# Refining a helical minibinder against ribosomal protein uS11m

The target was uS11m from Deuterostomia, a protein of the small subunit of the mitochondrial ribosome.

Target sequence: MRWDGKVYEEVPIAHIKATYNNTHIQVVSFDNQPFSRTSCGTEGFQNAKKGTAIAAQTAAMAAAVKARMKGVLHVRVMVKGLGPGRKAAIKGLTMGGLEVISITDNTPVPHNGCRPRKARRLTSPKKIGQQQ

The starting binder, 74 residues long: SVLEDILQALRKLRRLQAEFMENMIRYFAEEAEEEDDEEDEEEREREYRLMLPLMYRMFARIRREVIAERLAAA

The site was mostly helical. The target's Phe45, Ile54, Met61, Ala62, Val65, Met69 and Met95 offered a nonpolar surface to the binder's two helices, while its Glu43, Lys66, Arg68 and Lys91 supplied charges. Every structure and binding outcome described here came from computation, not from experiment.

## Round 1: Phe20Val

Binder Phe20, in the first helix, lay against target Met61, Met95 and Gly96. When it became valine, computed binding went up, and the mutation was kept.

Val20 retained only Gly96, but binder Asn23 and Tyr27 now rested on target Met95, with Asn23 hydrogen-bonding to its backbone. Removing the bulky ring probably let these neighbours settle closer.

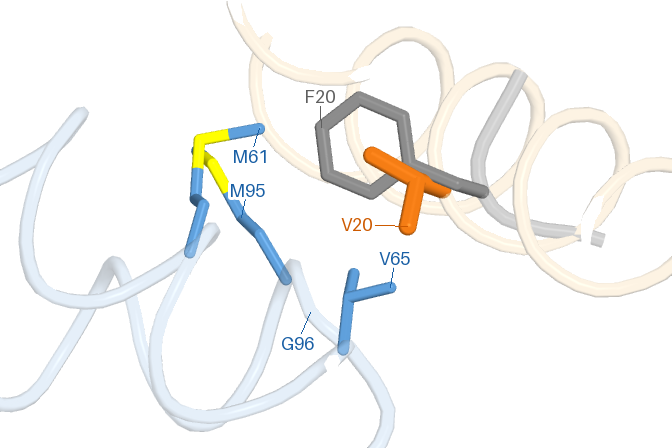
Phe20Val beside target Met61, Val65, Met95 and Gly96, with the old side chain gray, the new one orange and target residues blue. These views use one predicted model apiece and draw its polar contacts as dashes; the description keeps to bonds found in a majority of the models.

## Round 2: Leu16Ile and Glu65Ile

Isoleucine replaced both binder Leu16, which touched target Arg68 and Met69, and second-helix Glu65, which formed a salt bridge with target Lys66. Predicted binding stayed level, so neither was retained.

Ile16 added target Val65, Ile65 only grazed Lys66, and binder Met51 left target Met61. Either the salt bridge mattered little, or gains offset losses.

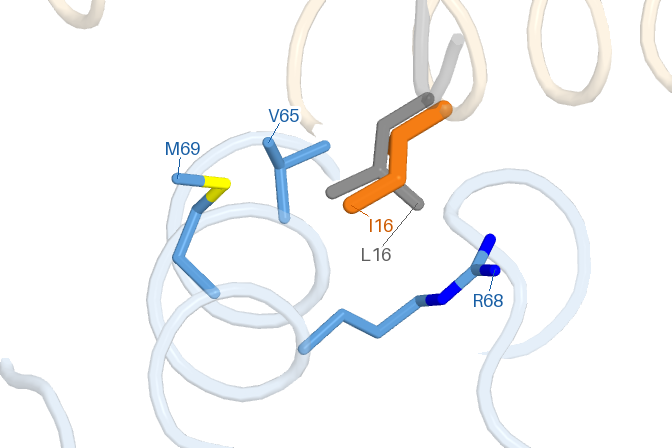
Leu16Ile with target Val65, Arg68 and Met69.

## Round 3: Leu50Glu

In the binder's second helix, Leu50 just brushed target Ile54. Changing it to glutamate made little difference to computed binding, and leucine stayed.

Glu50 leaned on Ile54, plausibly through its nonpolar stem, but this contact brought no evident benefit.

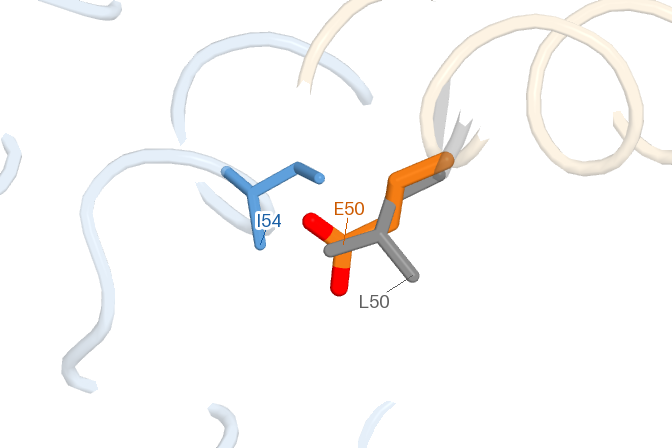
Leu50Glu next to target Ile54.

## Round 4: Asn23Ser and Ile62Val

Two binder side chains were shortened: Asn23, hydrogen-bonded to the backbone of target Met95, and Ile62, seated against target Ala62, Val65 and Lys66. The pair was predicted to impair binding and was dropped.

Ser23 made no lasting contact, and Val62 held only Lys66. Both may have been too short, though their effects could not be separated.

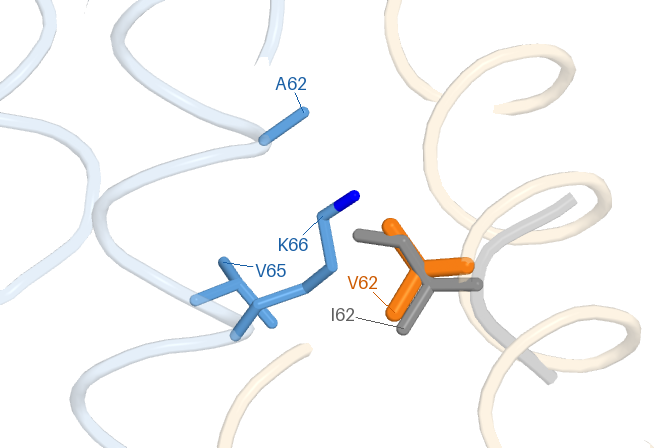
Ile62Val with target Ala62, Val65 and Lys66.

## Round 5: Leu54Met and Arg61Lys

Binder Leu54, which covered target Phe45 and Ile54, became methionine. Binder Arg61, which held target Glu43 by a salt bridge and a backbone hydrogen bond, became lysine. Computed binding hardly moved, and both were set aside.

Met54 kept the same partners. Lys61 hydrogen-bonded instead to the backbone of target Thr42, near the like charge of Lys66, suggesting that the Glu43 bridge was replaceable.

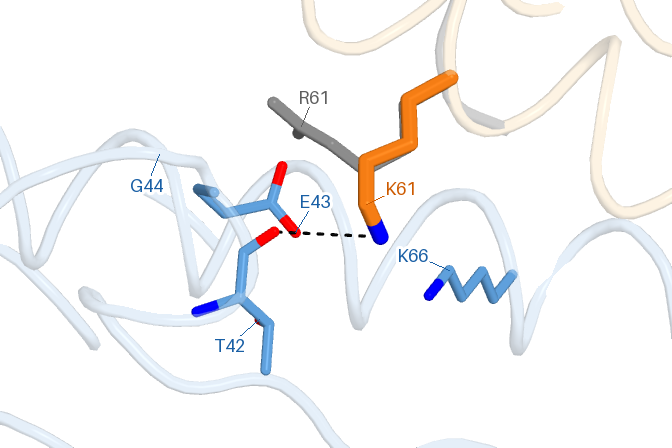
Arg61Lys among target Thr42, Glu43, Gly44 and Lys66.

## Round 6: Lys12Leu and Met24Val

In the binder's first helix, Lys12 touched target Met69 and hydrogen-bonded to the backbones of Arg68 and Met69, while Met24 skimmed target Met95. With leucine and valine in their respective places, predicted binding roughly matched the best design so far, which stood.

Leu12 kept Met69 without the hydrogen bonds, and Val24 sat against Met95. Nonpolar contact may have compensated, or those bonds contributed little.

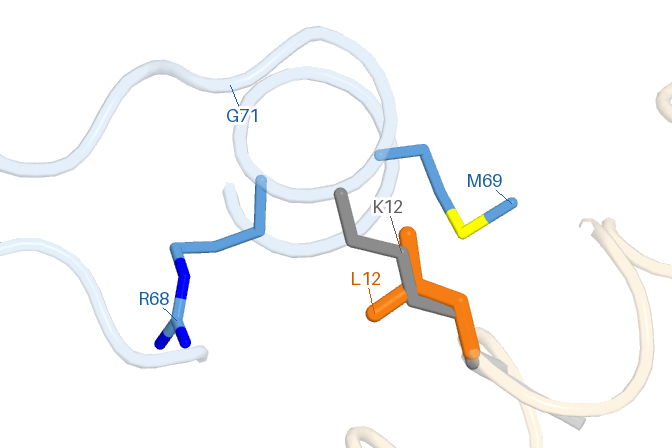
Lys12Leu near target Arg68, Met69 and Gly71.

## Round 7: Lys12Leu and Met58Trp

Lys12Leu again removed the hydrogen bonds to the target backbone, this time alongside tryptophan in place of binder Met58, which touched target Met61 and Ala62. Computed binding went down, and the pair was discarded.

Trp58 additionally reached target Thr58 and Val65, but binder Arg61 no longer lay against target Glu43. The large ring may have crowded the interface despite touching more of it.

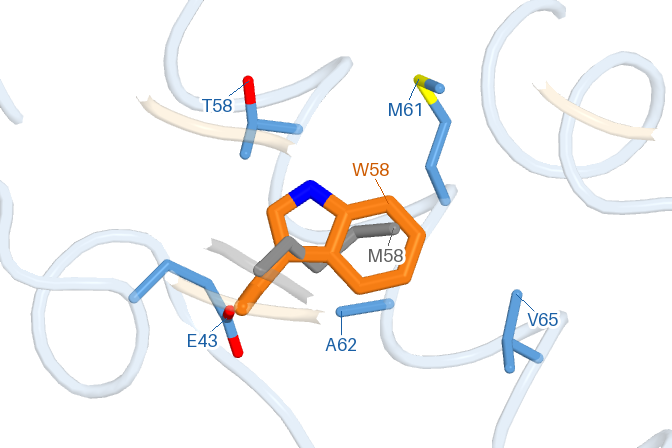
Met58Trp with target Glu43, Thr58, Met61, Ala62 and Val65.

## Round 8: Lys12Leu

Binder Lys12, the hydrogen-bond donor to target Arg68 and Met69, was now changed to leucine alone. Predicted binding was essentially unchanged, so lysine remained.

Leu12 still touched Met69, while binder Glu47 paired with target Lys91 and binder Met51 reached target Gln57. This neutral result pointed to Met58Trp as the likely cause of the previous decline.

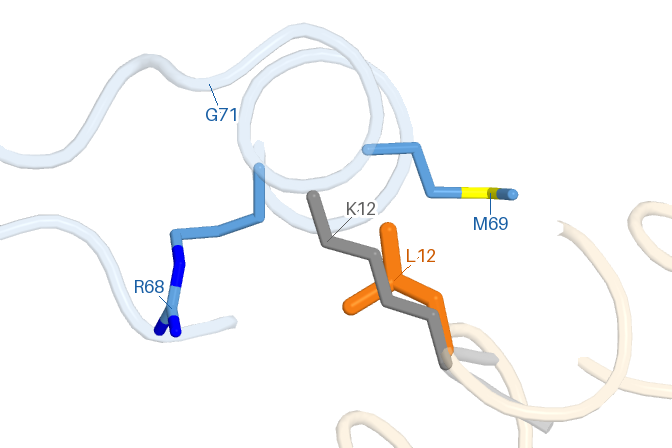
Lys12Leu alone, beside target Arg68, Met69 and Gly71.

## Round 9: Ile62Asp

Aspartate replaced binder Ile62, which nestled against target Ala62, Val65 and Lys66. The mutation lowered computed binding and was rejected.

Asp62 scarcely reached Val65. Binder Phe59 also lost Val65, and binder Arg61 stopped resting on target Glu43. A short, charged side chain probably suited this largely nonpolar patch poorly, since burying a charge strips away its water.

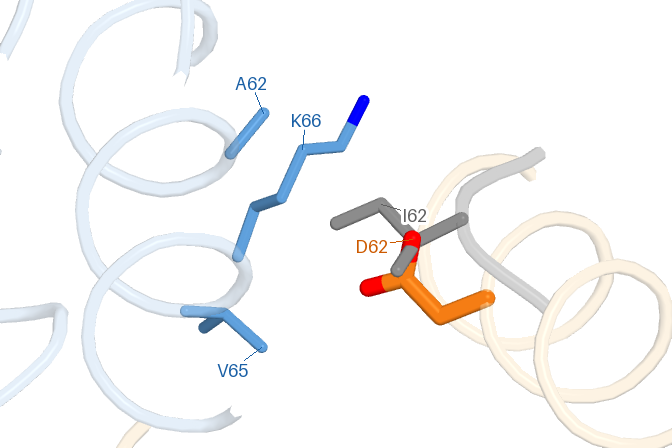
Ile62Asp facing target Ala62, Val65 and Lys66.

## Round 10: Lys12Ile and Leu50Ile

Binder Lys12, bonded to the backbones of target Arg68 and Met69, and binder Leu50, at the fringe of target Ile54, both became isoleucine. Predicted binding held steady, and neither was adopted.

Ile12 and Ile50 only grazed Met69 and Ile54, respectively. Elsewhere, binder Phe28 gained target Met95, and binder Met51 traded target Met61 for Gln57. Both mutated positions appeared tolerant.

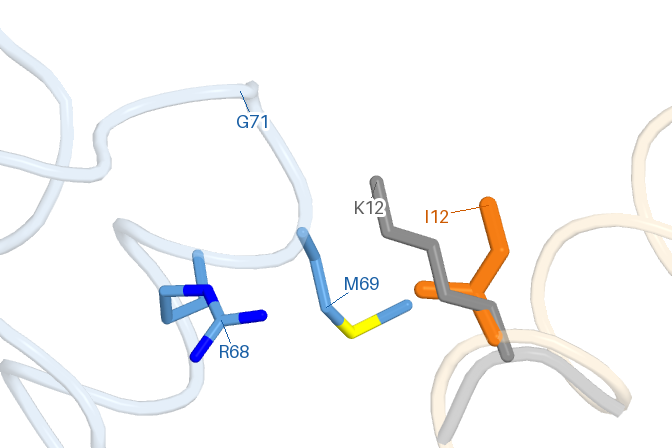
Lys12Ile with target Arg68, Met69 and Gly71.

## Round 11: Met55Tyr and Val66Ile

Binder Met55 and Val66 made glancing contact with target Met61 and Met69, respectively. Substituting tyrosine and isoleucine left computed binding about the same, and the pair was not kept.

Ile66 lay more fully against Met69, whereas Tyr55 found no stable partner. A small gain and a small loss may have cancelled.

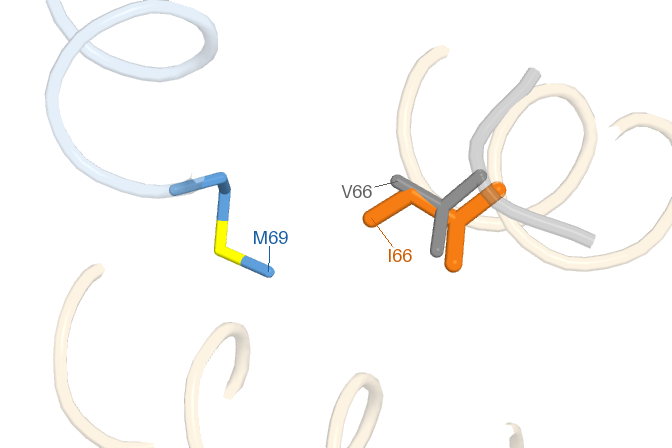
Val66Ile beside target Met69.

## Round 12: Ala9Leu and Arg57Leu

Leucine replaced binder Ala9, just within reach of target Met69, and binder Arg57, which skimmed target Glu43 and Phe45. No clear shift in predicted binding followed, so both were left behind.

Leu9 rested on Met69, and Leu57 had no consistent contact. Again, extra contact with Met69 seemed to offer little.

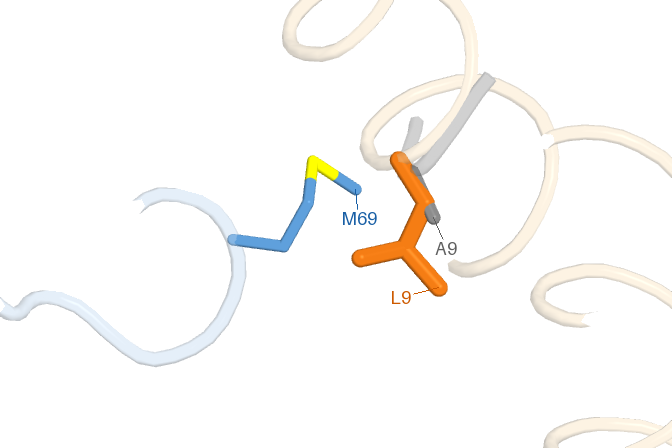
Ala9Leu near target Met69.

## Round 13: Leu13Ile

Binder Leu13, another partner of target Met69, became its isomer isoleucine. Computed binding was similar, and the best design so far stood.

Ile13 preserved that contact, which probably explained the tolerance. Scattered gains and losses elsewhere had no apparent net effect.

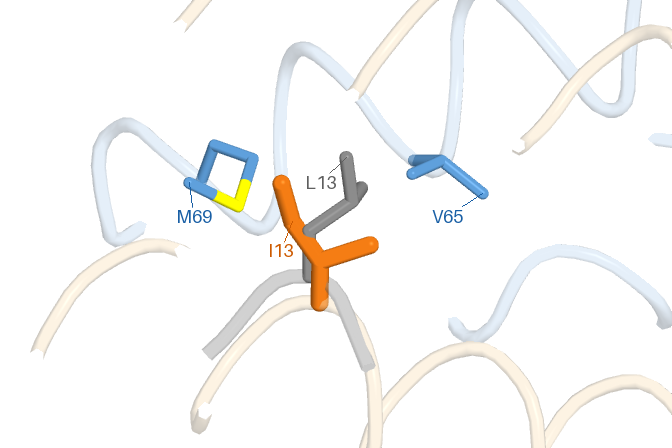
Leu13Ile with target Val65 and Met69.

## Round 14: Val20Phe and Arg61Glu

Binder Val20, against target Gly96, reverted to phenylalanine, while binder Arg61, salt-bridged to target Glu43, became glutamate. Computed binding fell sharply, and both were rejected.

Phe20 regained target Met61 and Met95, but binder Asn23 lost its hold on Met95. Glu61 made no steady contact, perhaps repelled by Glu43. Undoing the first round probably explained part of the fall, but the charge reversal was never tested alone.

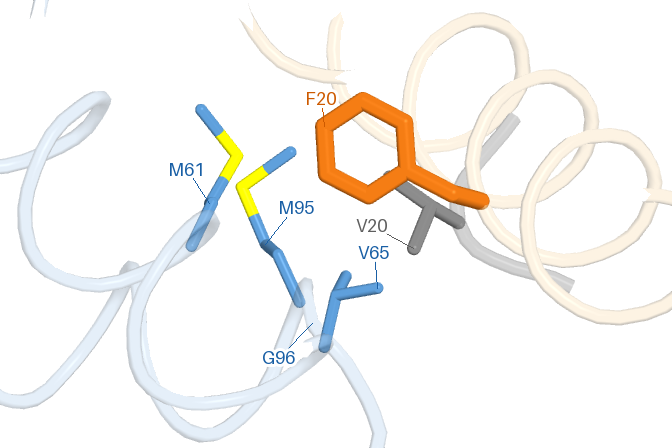
Val20Phe among target Met61, Val65, Met95 and Gly96.

## Round 15: Leu50Glu and Met51Leu

Binder Leu50, which brushed target Ile54, again became glutamate, and its neighbour Met51, on target Ile54 and Met61, became leucine. Together they were predicted to improve binding, and both were carried forward.

Leu51 kept those partners and added target Gln57 and Met95, while binder Met55 settled onto Met61. Glu50 hardly touched Ile54. Because Leu50Glu alone had been neutral, the fit of the branched Leu51 was the likelier cause, although cooperation remained possible.

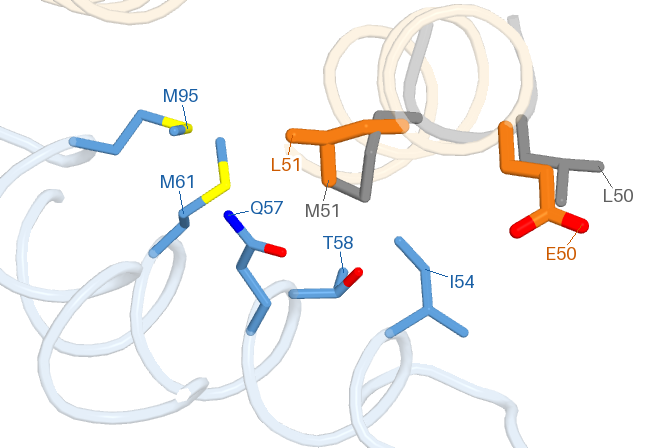
Met51Leu and Leu50Glu with target Ile54, Gln57, Thr58, Met61 and Met95.

## Round 16: Arg57His

Binder Arg57, by now without a regular target partner, became histidine. Predicted binding showed no real change, and arginine stayed.

His57 was equally unengaged, suggesting that this position lay outside the working interface.

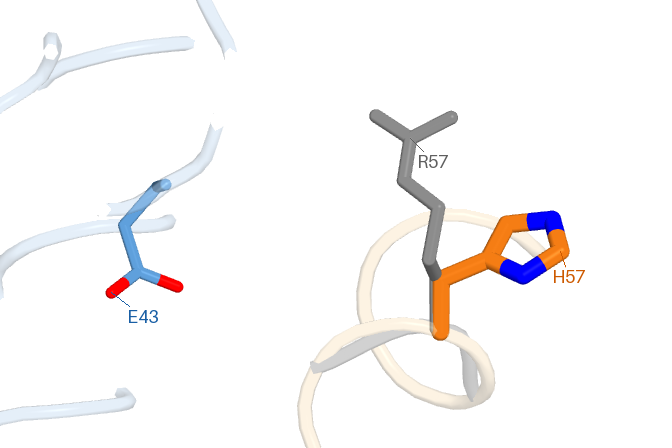
Arg57His with target Glu43.

## Round 17: Glu31Leu and Asp40Ser

Neither Glu31 in the binder's first helix nor Asp40 in its second made sustained target contact. When they became leucine and serine, computed binding went up, and both were kept.

The new residues also stayed clear of the target, and binder Leu51 lost target Met61. The contacts did not explain the gain, and neither mutation could be credited alone.

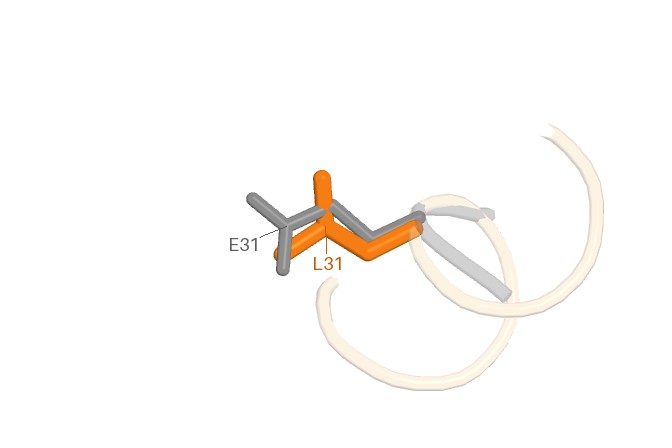
Glu31Leu, with no target residue near enough to be drawn.

## The final design and what this target wants

The best design overall carried Phe20Val, Glu31Leu, Asp40Ser, Leu50Glu and Met51Leu. Its computed binding was far better than the starting design's, and its interface was predicted with confidence.

Final sequence: SVLEDILQALRKLRRLQAEVMENMIRYFAELAEEEDDEESEEEREREYRELLPLMYRMFARIRREVIAERLAAA

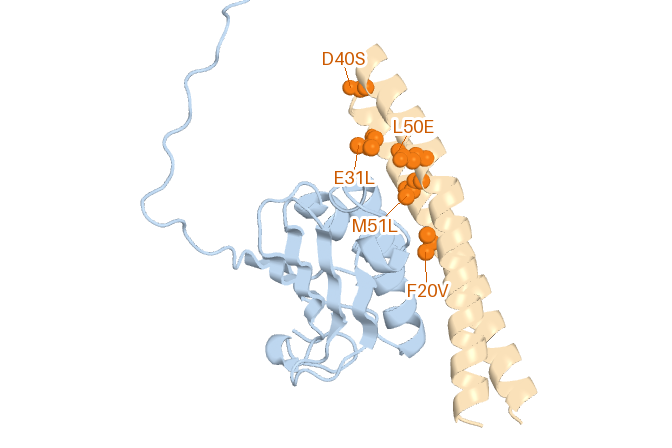
The final complex, with the target pale blue, the binder pale orange and side chains that differ from the start as orange spheres.

The predictions favored medium-sized nonpolar side chains along the binder's second helix: leucine at 51 against target Ile54, Gln57 and Met95, leucine or methionine at 54 over Phe45 and Ile54, methionine at 58 on Met61 and Ala62, and isoleucine at 62 against Ala62, Val65 and Lys66. On the first helix, they favored a small valine at 20, apparently leaving room for binder Asn23 and Tyr27 to engage target Met95.

Salt bridges joined binder Glu19, Glu47, Arg61 and Glu65 to target Arg68, Lys91, Glu43 and Lys66, respectively, though the last two appeared replaceable. Binder positions 12, 50 and 57 were tolerant, and added bulk around target Met69 brought no predicted gain. Leu31 and Ser40 were favored as a pair, for unclear reasons.

The predictions argued against bulky rings at binder positions 20 and probably 58, aspartate at 62, and shortening 23 and 62 together. Less certainly, they also argued against a negative charge at 61, opposite the target's Glu43.